Side-chain swaps in a minibinder against molybdopterin synthase

An arginine stands at one end of a helical site on the target, the catalytic subunit of molybdopterin synthase from Desulfovibrionaceae. Facing this site is a helical minibinder of 79 residues. All structures and effects of swaps described here are inferred from computation, not measured.

Target sequence: MDISKTIAELKTLPGFLEKVGMVLVHNGVARATSRKGAPVATLEVKVDQDMVEKFRQEGEAMPGMFRVLVEARAGTFAPGDDLLFIVAAGDIREHVLASLTHTLTRIKAEAITKTEIAP

Starting binder: SPAERKLNKLKRQIARAFVNRNWKRVAQLLMKFFKNLFKMVDAKRAAGMTDQEYQQTVAMWYGRLLDAIDDALDEMKAQ

Structure prediction before any mutation:
Amino acid sequence: MDISKTIAELKTLPGFLEKVGMVLVHNGVARATSRKGAPVATLEVKVDQDMVEKFRQEGEAMPGMFRVLVEARAGTFAPGDDLLFIVAAGDIREHVLASLTHTLTRIKAEAITKTEIAP
Amino acid sequence: SPAERKLNKLKRQIARAFVNRNWKRVAQLLMKFFKNLFKMVDAKRAAGMTDQEYQQTVAMWYGRLLDAIDDALDEMKAQ
Repeated sequence: MDISKTIAELKTLPGFLEKVGMVLVHNGVARATSRKGAPVATLEVKVDQDMVEKFRQEGEAMPGMFRVLVEARAGTFAPGDDLLFIVAAGDIREHVLASLTHTLTRIKAEAITKTEIAP
Repeated sequence: SPAERKLNKLKRQIARAFVNRNWKRVAQLLMKFFKNLFKMVDAKRAAGMTDQEYQQTVAMWYGRLLDAIDDALDEMKAQ
């Protein structure tokens, strides 16, 4: 996903100028270390794209939201590679953060399976 | 502080609701968490908190929330 182009395209949509006061971006990146500090050389990711679309719609339906866009990548990744993009556009910061966090957590819980591979 | 204690309580409630897969409850609590977070930091901003301190505080509490959710994910996968 090209974040700058995506935001520019959102700004062209009917209703954006009246309804959007915040655009928030989540960019999930593969780390060289696990949450517990162990080294990671490779990350394998499986994605249920139907569940991603379901959760995108749930987040977009929350109070004050205009659009929620999601790109979840499946495959084999190295540290530094992009894994997940969420672009959440809505009226006020409380609504946008709640929607982005809901969407993110549903995706991580039920749509993504990660396997970290040590050096 | 009382505001920080409330945020910690909400964080724990969100993690518990997440483990229980109570997604409607998670969404409601996330709304409360961010409402209370911004209430706290806006009051501190009015009392002289800098832009940088404001942004750092918001980022810190968001990170703590996401860590709690990630811990809940680990707990769910271990079951």

That arginine, target R93, lies beside the binder's helices 2 and 3. Each trial alters the incumbent, the best design so far, and its swaps carry forward only if the variant becomes the new incumbent. Residues belong to the binder unless marked as the target's.

Trial 1. Does A27Y/L65F weaken the interaction with the target?

Result: Yes, the predicted interaction is far weaker. On helix 2, A27 rests against target H102, whereas tyrosine lies against target M62 and P63. On helix 3, phenylalanine at 65 turns a glancing contact with target T101 into a fuller one. The added bulk may fit poorly, but the contacts alone do not explain the drop.

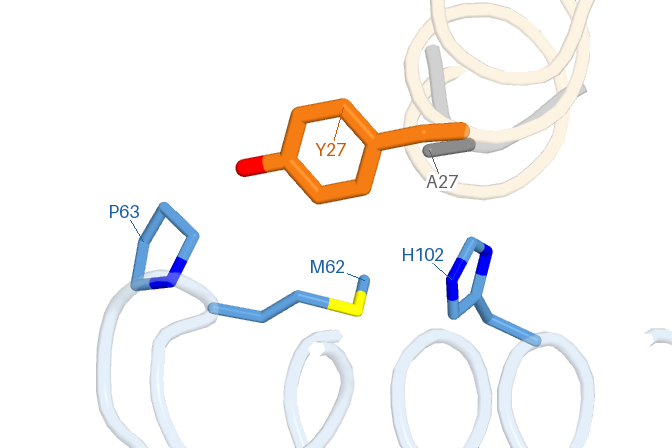
A27Y near target M62, P63 and H102, with the old side chain gray, the new one orange and target residues blue. Dashes in these pictures mark polar contacts in a single prediction; the text counts only contacts that most of the models share.

Trial 2. What is the binding consequence of F38K/L73F?

Result: Greatly reduced predicted binding. F38 on helix 2 covers target R93, E94 and L97, but lysine reaches only E94, and D42 loses its salt bridge to target R93. On helix 3, F73 keeps target A109 but loses K108. A positive charge beside the arginine is plausibly unfavorable, though either swap could be responsible.

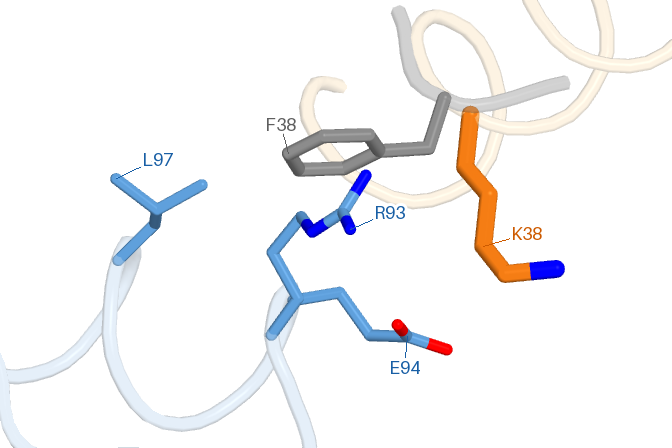
F38K with target R93, E94 and L97.

Trial 3. What does F38T do to affinity?

Result: It lowers predicted affinity. Threonine only grazes target R93, leaving E94 and L97 behind, and D67 loses a backbone hydrogen bond with target R35. This short, polar side chain probably cannot cover the surface that the ring does.

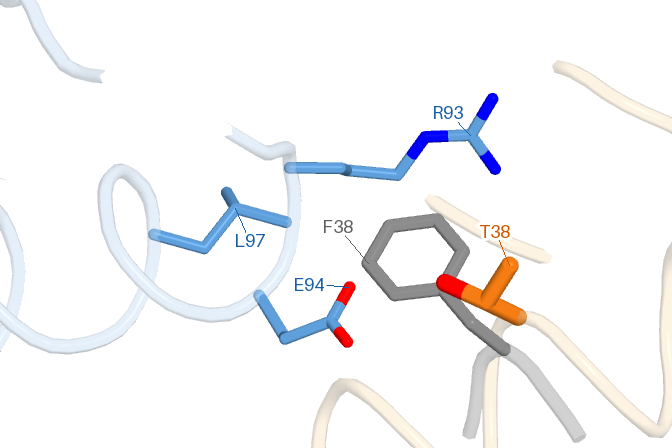
F38T with target R93, E94 and L97.

Trial 4. Is F34W/D70E predicted to strengthen or weaken binding?

Result: It is predicted to weaken it. Tryptophan on helix 2 still lies against target E94, L97 and A98, and trades packing on T101 for a hydrogen bond. E70 on helix 3 keeps the salt bridges to target R35 and K108 but stops packing against R35. F18, W23 and M31 also lose contacts, suggesting that one or both larger residues shift the fit.

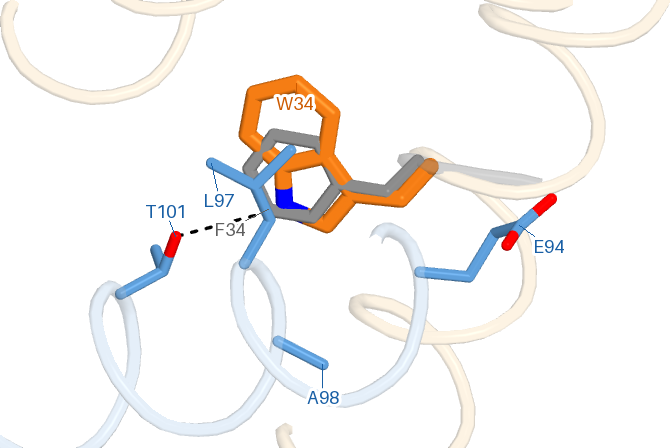
F34W with target E94, L97, A98 and T101.

Trial 5. What happens to binding with F38L/Y54R?

Result: Predicted binding is roughly unchanged. Leucine covers target R93, E94 and L97 as phenylalanine does, so a sizeable hydrophobic residue seems sufficient at 38. On helix 3, R54 gives up the tyrosine's hydrogen bond to target R93 and finds no lasting partner.

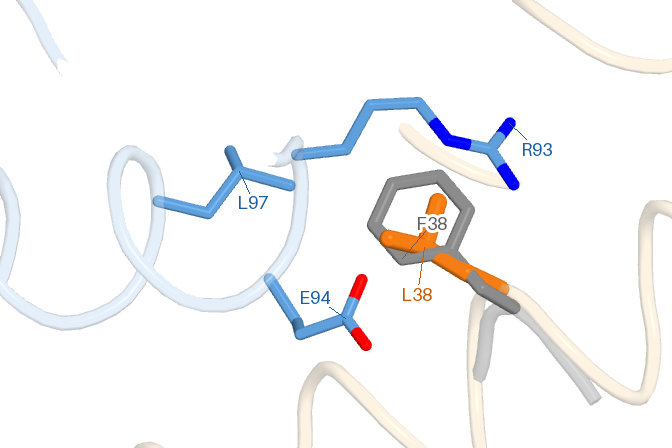
F38L with target R93, E94 and L97.

Trial 6. Does M31L weaken the interaction?

Result: No, the predicted interaction tightens, and this variant becomes the incumbent. Leucine on helix 2 keeps the methionine's contacts with target M62, H95 and A98 and adds P63. Its branched, less flexible side chain probably suits this largely nonpolar patch better.

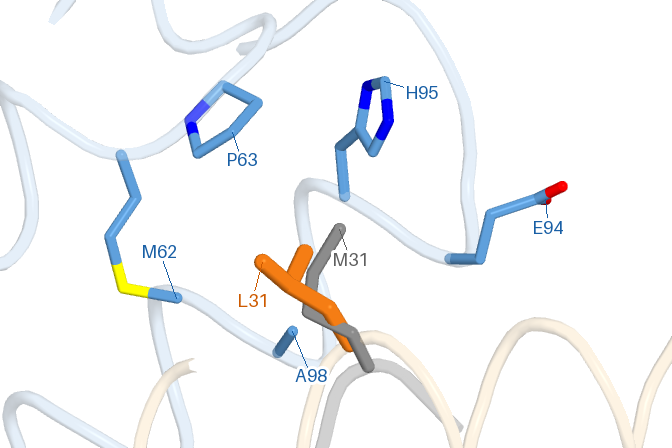
M31L with target M62, P63, H95 and A98.

Trial 7. What is the binding consequence of W23E/D67Q?

Result: Sharply reduced binding is predicted. W23 on helix 2 lies against target R106 and E110 and hydrogen-bonds to the latter. Glutamate forfeits all this and sits near the like charge of target E58. Position 67 on helix 3 only brushes target R35 before and after, making W23E the likelier cause, though it is not tested alone.

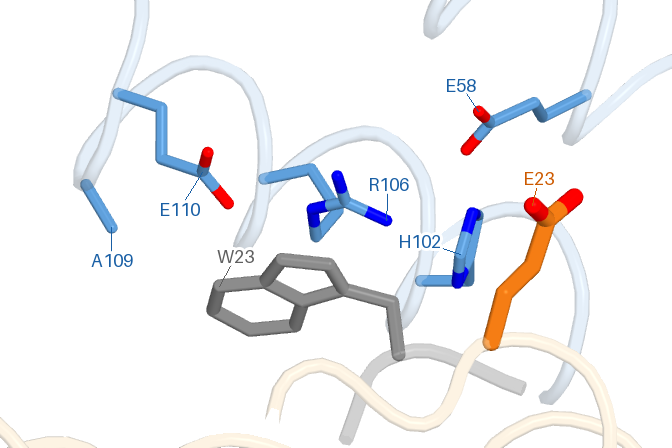
W23E with target E58, R106 and E110.

Trial 8. What does A27T/D74G do to affinity?

Result: It leaves computed affinity about the same. T27 keeps target M62 but loses H102, while glycine on helix 3 removes a salt bridge to target R35. Elsewhere, target E110 loses W23 and pairs with R21. The D74 bridge may be dispensable because D70 and D71 engage the same arginine.

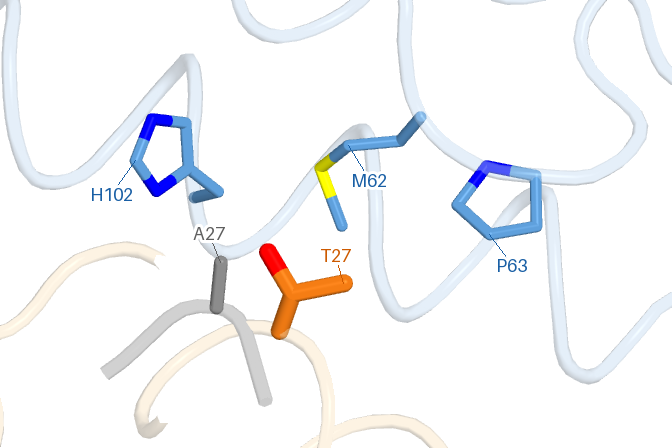
A27T with target M62, P63 and H102.

Trial 9. Is L30A predicted to strengthen or weaken binding?

Result: It is predicted to weaken it greatly. L30 on helix 2 nestles against target A98, T101 and H102, whereas alanine scarcely reaches A98. Neighboring L31 also loses target M62 and P63. The leucine appears to anchor this part of the helix.

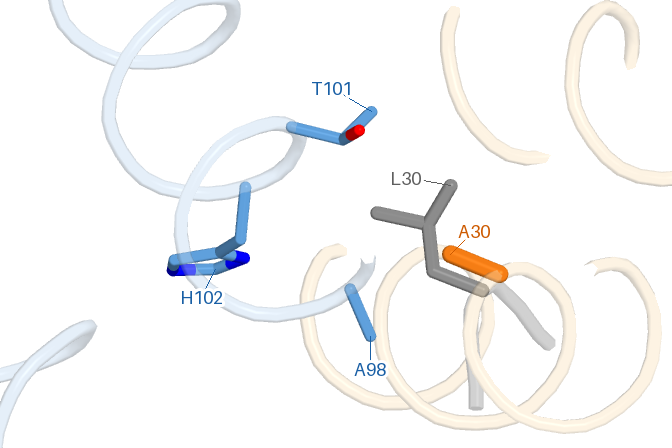
L30A with target A98, T101 and H102.

Trial 10. What happens to binding with A27T/L30I?

Result: Modelled binding gets weaker. T27 adds a hydrogen bond to target H102, but I30 loses contact with that histidine, and L31 parts from target M62 and P63. Since A27T appears tolerated in trial 8, isoleucine's different branching is the more probable cause.

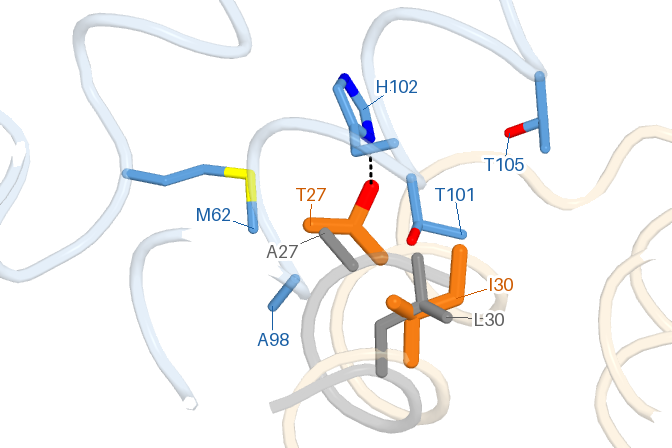
L30I and A27T with target M62, A98, T101 and H102.

Trial 11. Does F34A weaken the interaction?

Result: No, the predicted interaction is essentially unaffected. Alanine still meets target E94 and L97, though not A98. A27 and L31 lose contacts, while K35 gains target E94 and Y62 settles against target T101, perhaps compensating. A well-packed ring is not necessarily an essential one.

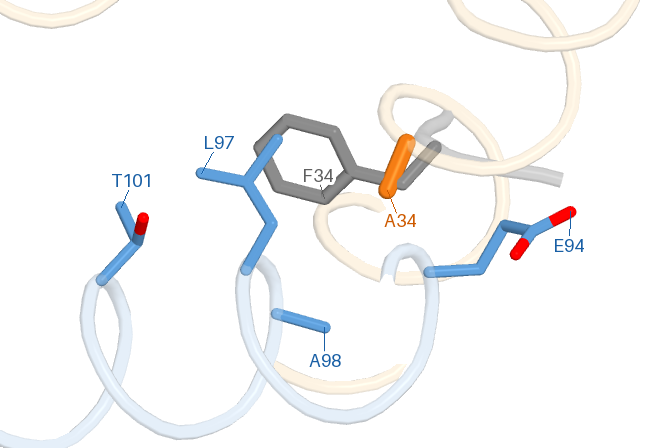
F34A with target E94, L97 and A98.

Trial 12. What is the binding consequence of L30T/D42Q?

Result: Much reduced predicted binding. T30 keeps target A98 and T101 but loses H102. Farther along helix 2, neutral Q42 only skims target R93, where aspartate forms a salt bridge. Lost packing and lost charge pairing may both contribute.

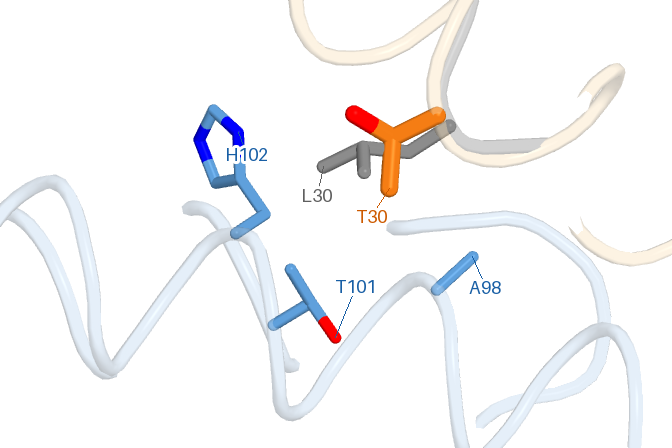
L30T with target A98, T101 and H102.

Trial 13. What does L31K/I69R do to affinity?

Result: It lowers predicted affinity steeply. K31 loses target H95 and retains only faint contact with M62, P63 and A98. On helix 3, R69 stays against target T105 and adds a hydrogen bond, but approaches the positive target K108. Both swaps put charge where a hydrophobic residue seems better suited.

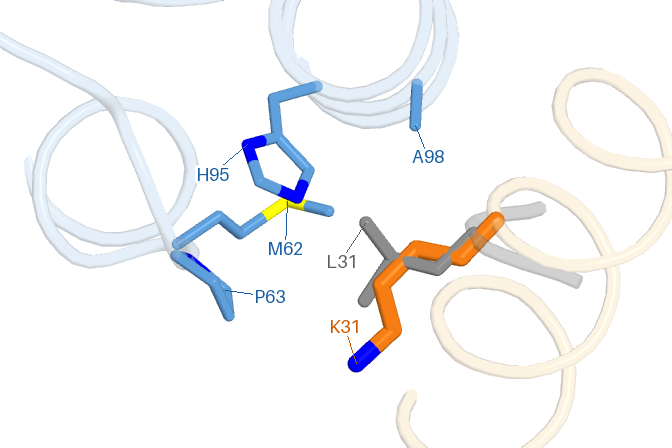
L31K with target M62, P63, H95 and A98.

Trial 14. Is Y54E/Y62Q predicted to strengthen or weaken binding?

Result: It is predicted to strengthen it, and both helix 3 swaps join M31L in the incumbent. E54 replaces a hydrogen bond to target R93 with a salt bridge. Q62 keeps the hydrogen bond to target T101 but loses L97. The new charge pair is a plausible explanation, although neither swap is isolated and contacts around R21 and W23 also shift.

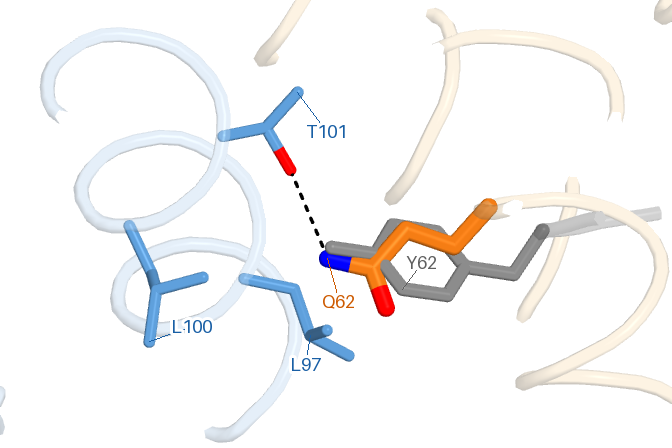
Y62Q with target L97, L100 and T101.

Trial 15. What happens to binding with V58A/D70E?

Result: Predicted binding gets far weaker. On helix 3, A58 loses the valine's light touch on target L97. E70 keeps the salt bridge to target K108 but lies against R35 without bridging to it. Both variants containing D70E fare worse, suggesting that the shorter aspartate fits better, though each carries a second swap.

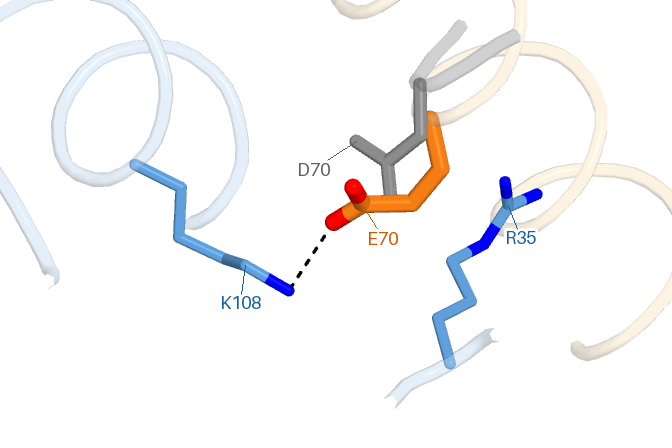
D70E with target R35 and K108.

Trial 16. Does A27W/L30W weaken the interaction?

Result: Yes, it weakens the modelled interaction. W27 makes no stable contact, where alanine grazes target M62. W30 keeps the leucine's partners, adds target T105 and hydrogen-bonds to H102. However, L31 loses target H95 and I69 loses target T105, so the large rings may gain contact at other residues' expense.

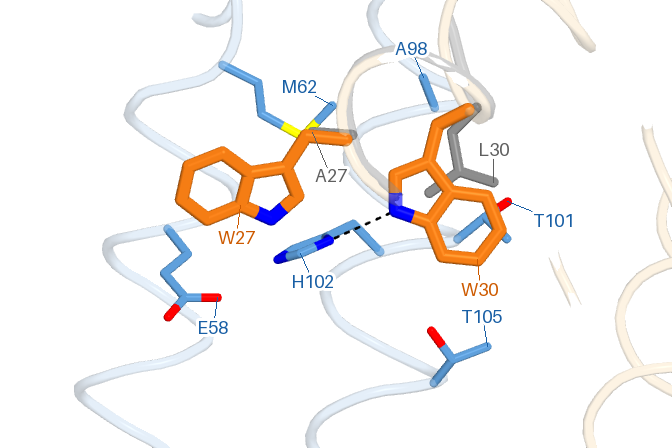
L30W and A27W with target M62, A98, T101, H102 and T105.

Trial 17. What is the binding consequence of D42L/L73Y?

Result: Reduced predicted binding. L42 cannot form the salt bridge to target R93 and has no steady partner. Y73 meets target A109 more fully than leucine does, but F18 loses that same residue. The missing charge is a likely cost, and the tyrosine's bulk may be another.

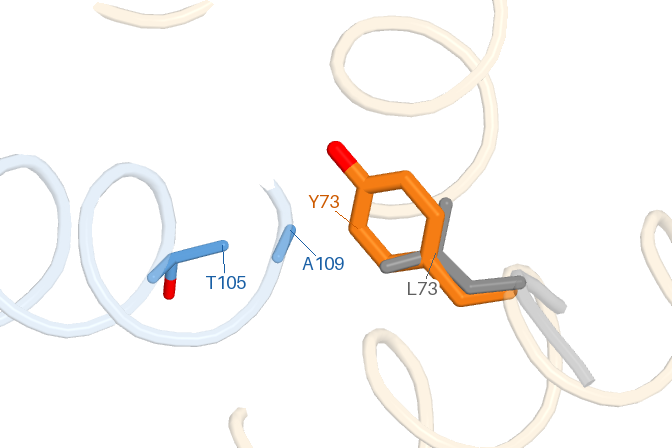
L73Y with target T105 and A109.

Trial 18. What does A27Q/L73I do to affinity?

Result: It raises predicted affinity, and both swaps enter the incumbent. Where A27 only brushes target M62, glutamine lies against M62 and H102 and hydrogen-bonds to the histidine. I73 turns a marginal contact with target A109 into packing against K108 and A109. L31 regains target M62, while F34 and Q62 lose contacts with target T101. Either swap, or both, may supply the gain.

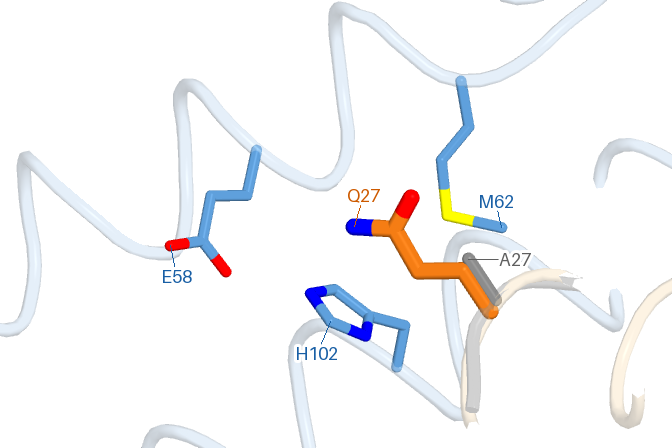
A27Q with target E58, M62 and H102.

The best design overall carries A27Q/M31L/Y54E/Y62Q/L73I and is predicted to bind far better than the start.

Final binder: SPAERKLNKLKRQIARAFVNRNWKRVQQLLLKFFKNLFKMVDAKRAAGMTDQEEQQTVAMWQGRLLDAIDDAIDEMKAQ

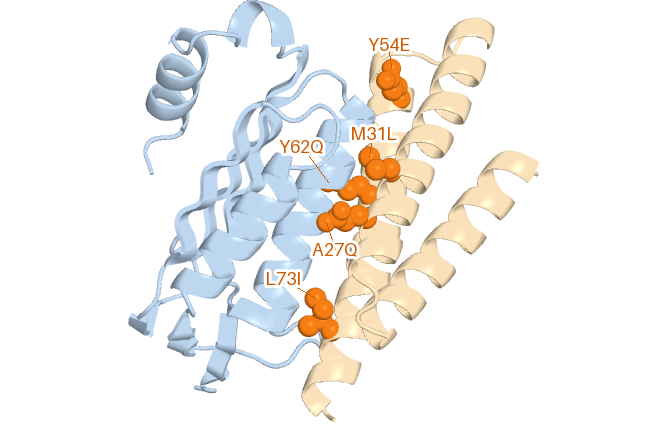
The final complex, with the target pale blue, the binder pale orange and side chains that differ from the start as orange spheres.

Against this target, the predictions favor a hydrophobic ridge along binder helix 2. Single swaps give the clearest support: leucine at 30 against target A98, T101 and H102, leucine at 31 against target M62 and P63, and phenylalanine at 38 over target R93, E94 and L97. Leucine also appears acceptable at 38, and position 34 tolerates alanine.

Around this ridge, on the less certain evidence of paired swaps, the predictions favor acids facing the target's positive charges: D42 and E54 for target R93, and D70 for target R35 and K108. They also favor tryptophan at 23 against target R106, glutamine at 27 reaching target H102, and isoleucines at 69 and 73 along target T105, K108 and A109.

They disfavor shrinking 30 or placing a short polar residue at 38. More tentatively, they argue against charges at 23, 31, 38 or 69, removing the acid at 42, lengthening the one at 70, and adding large rings at 27, 30 or 73.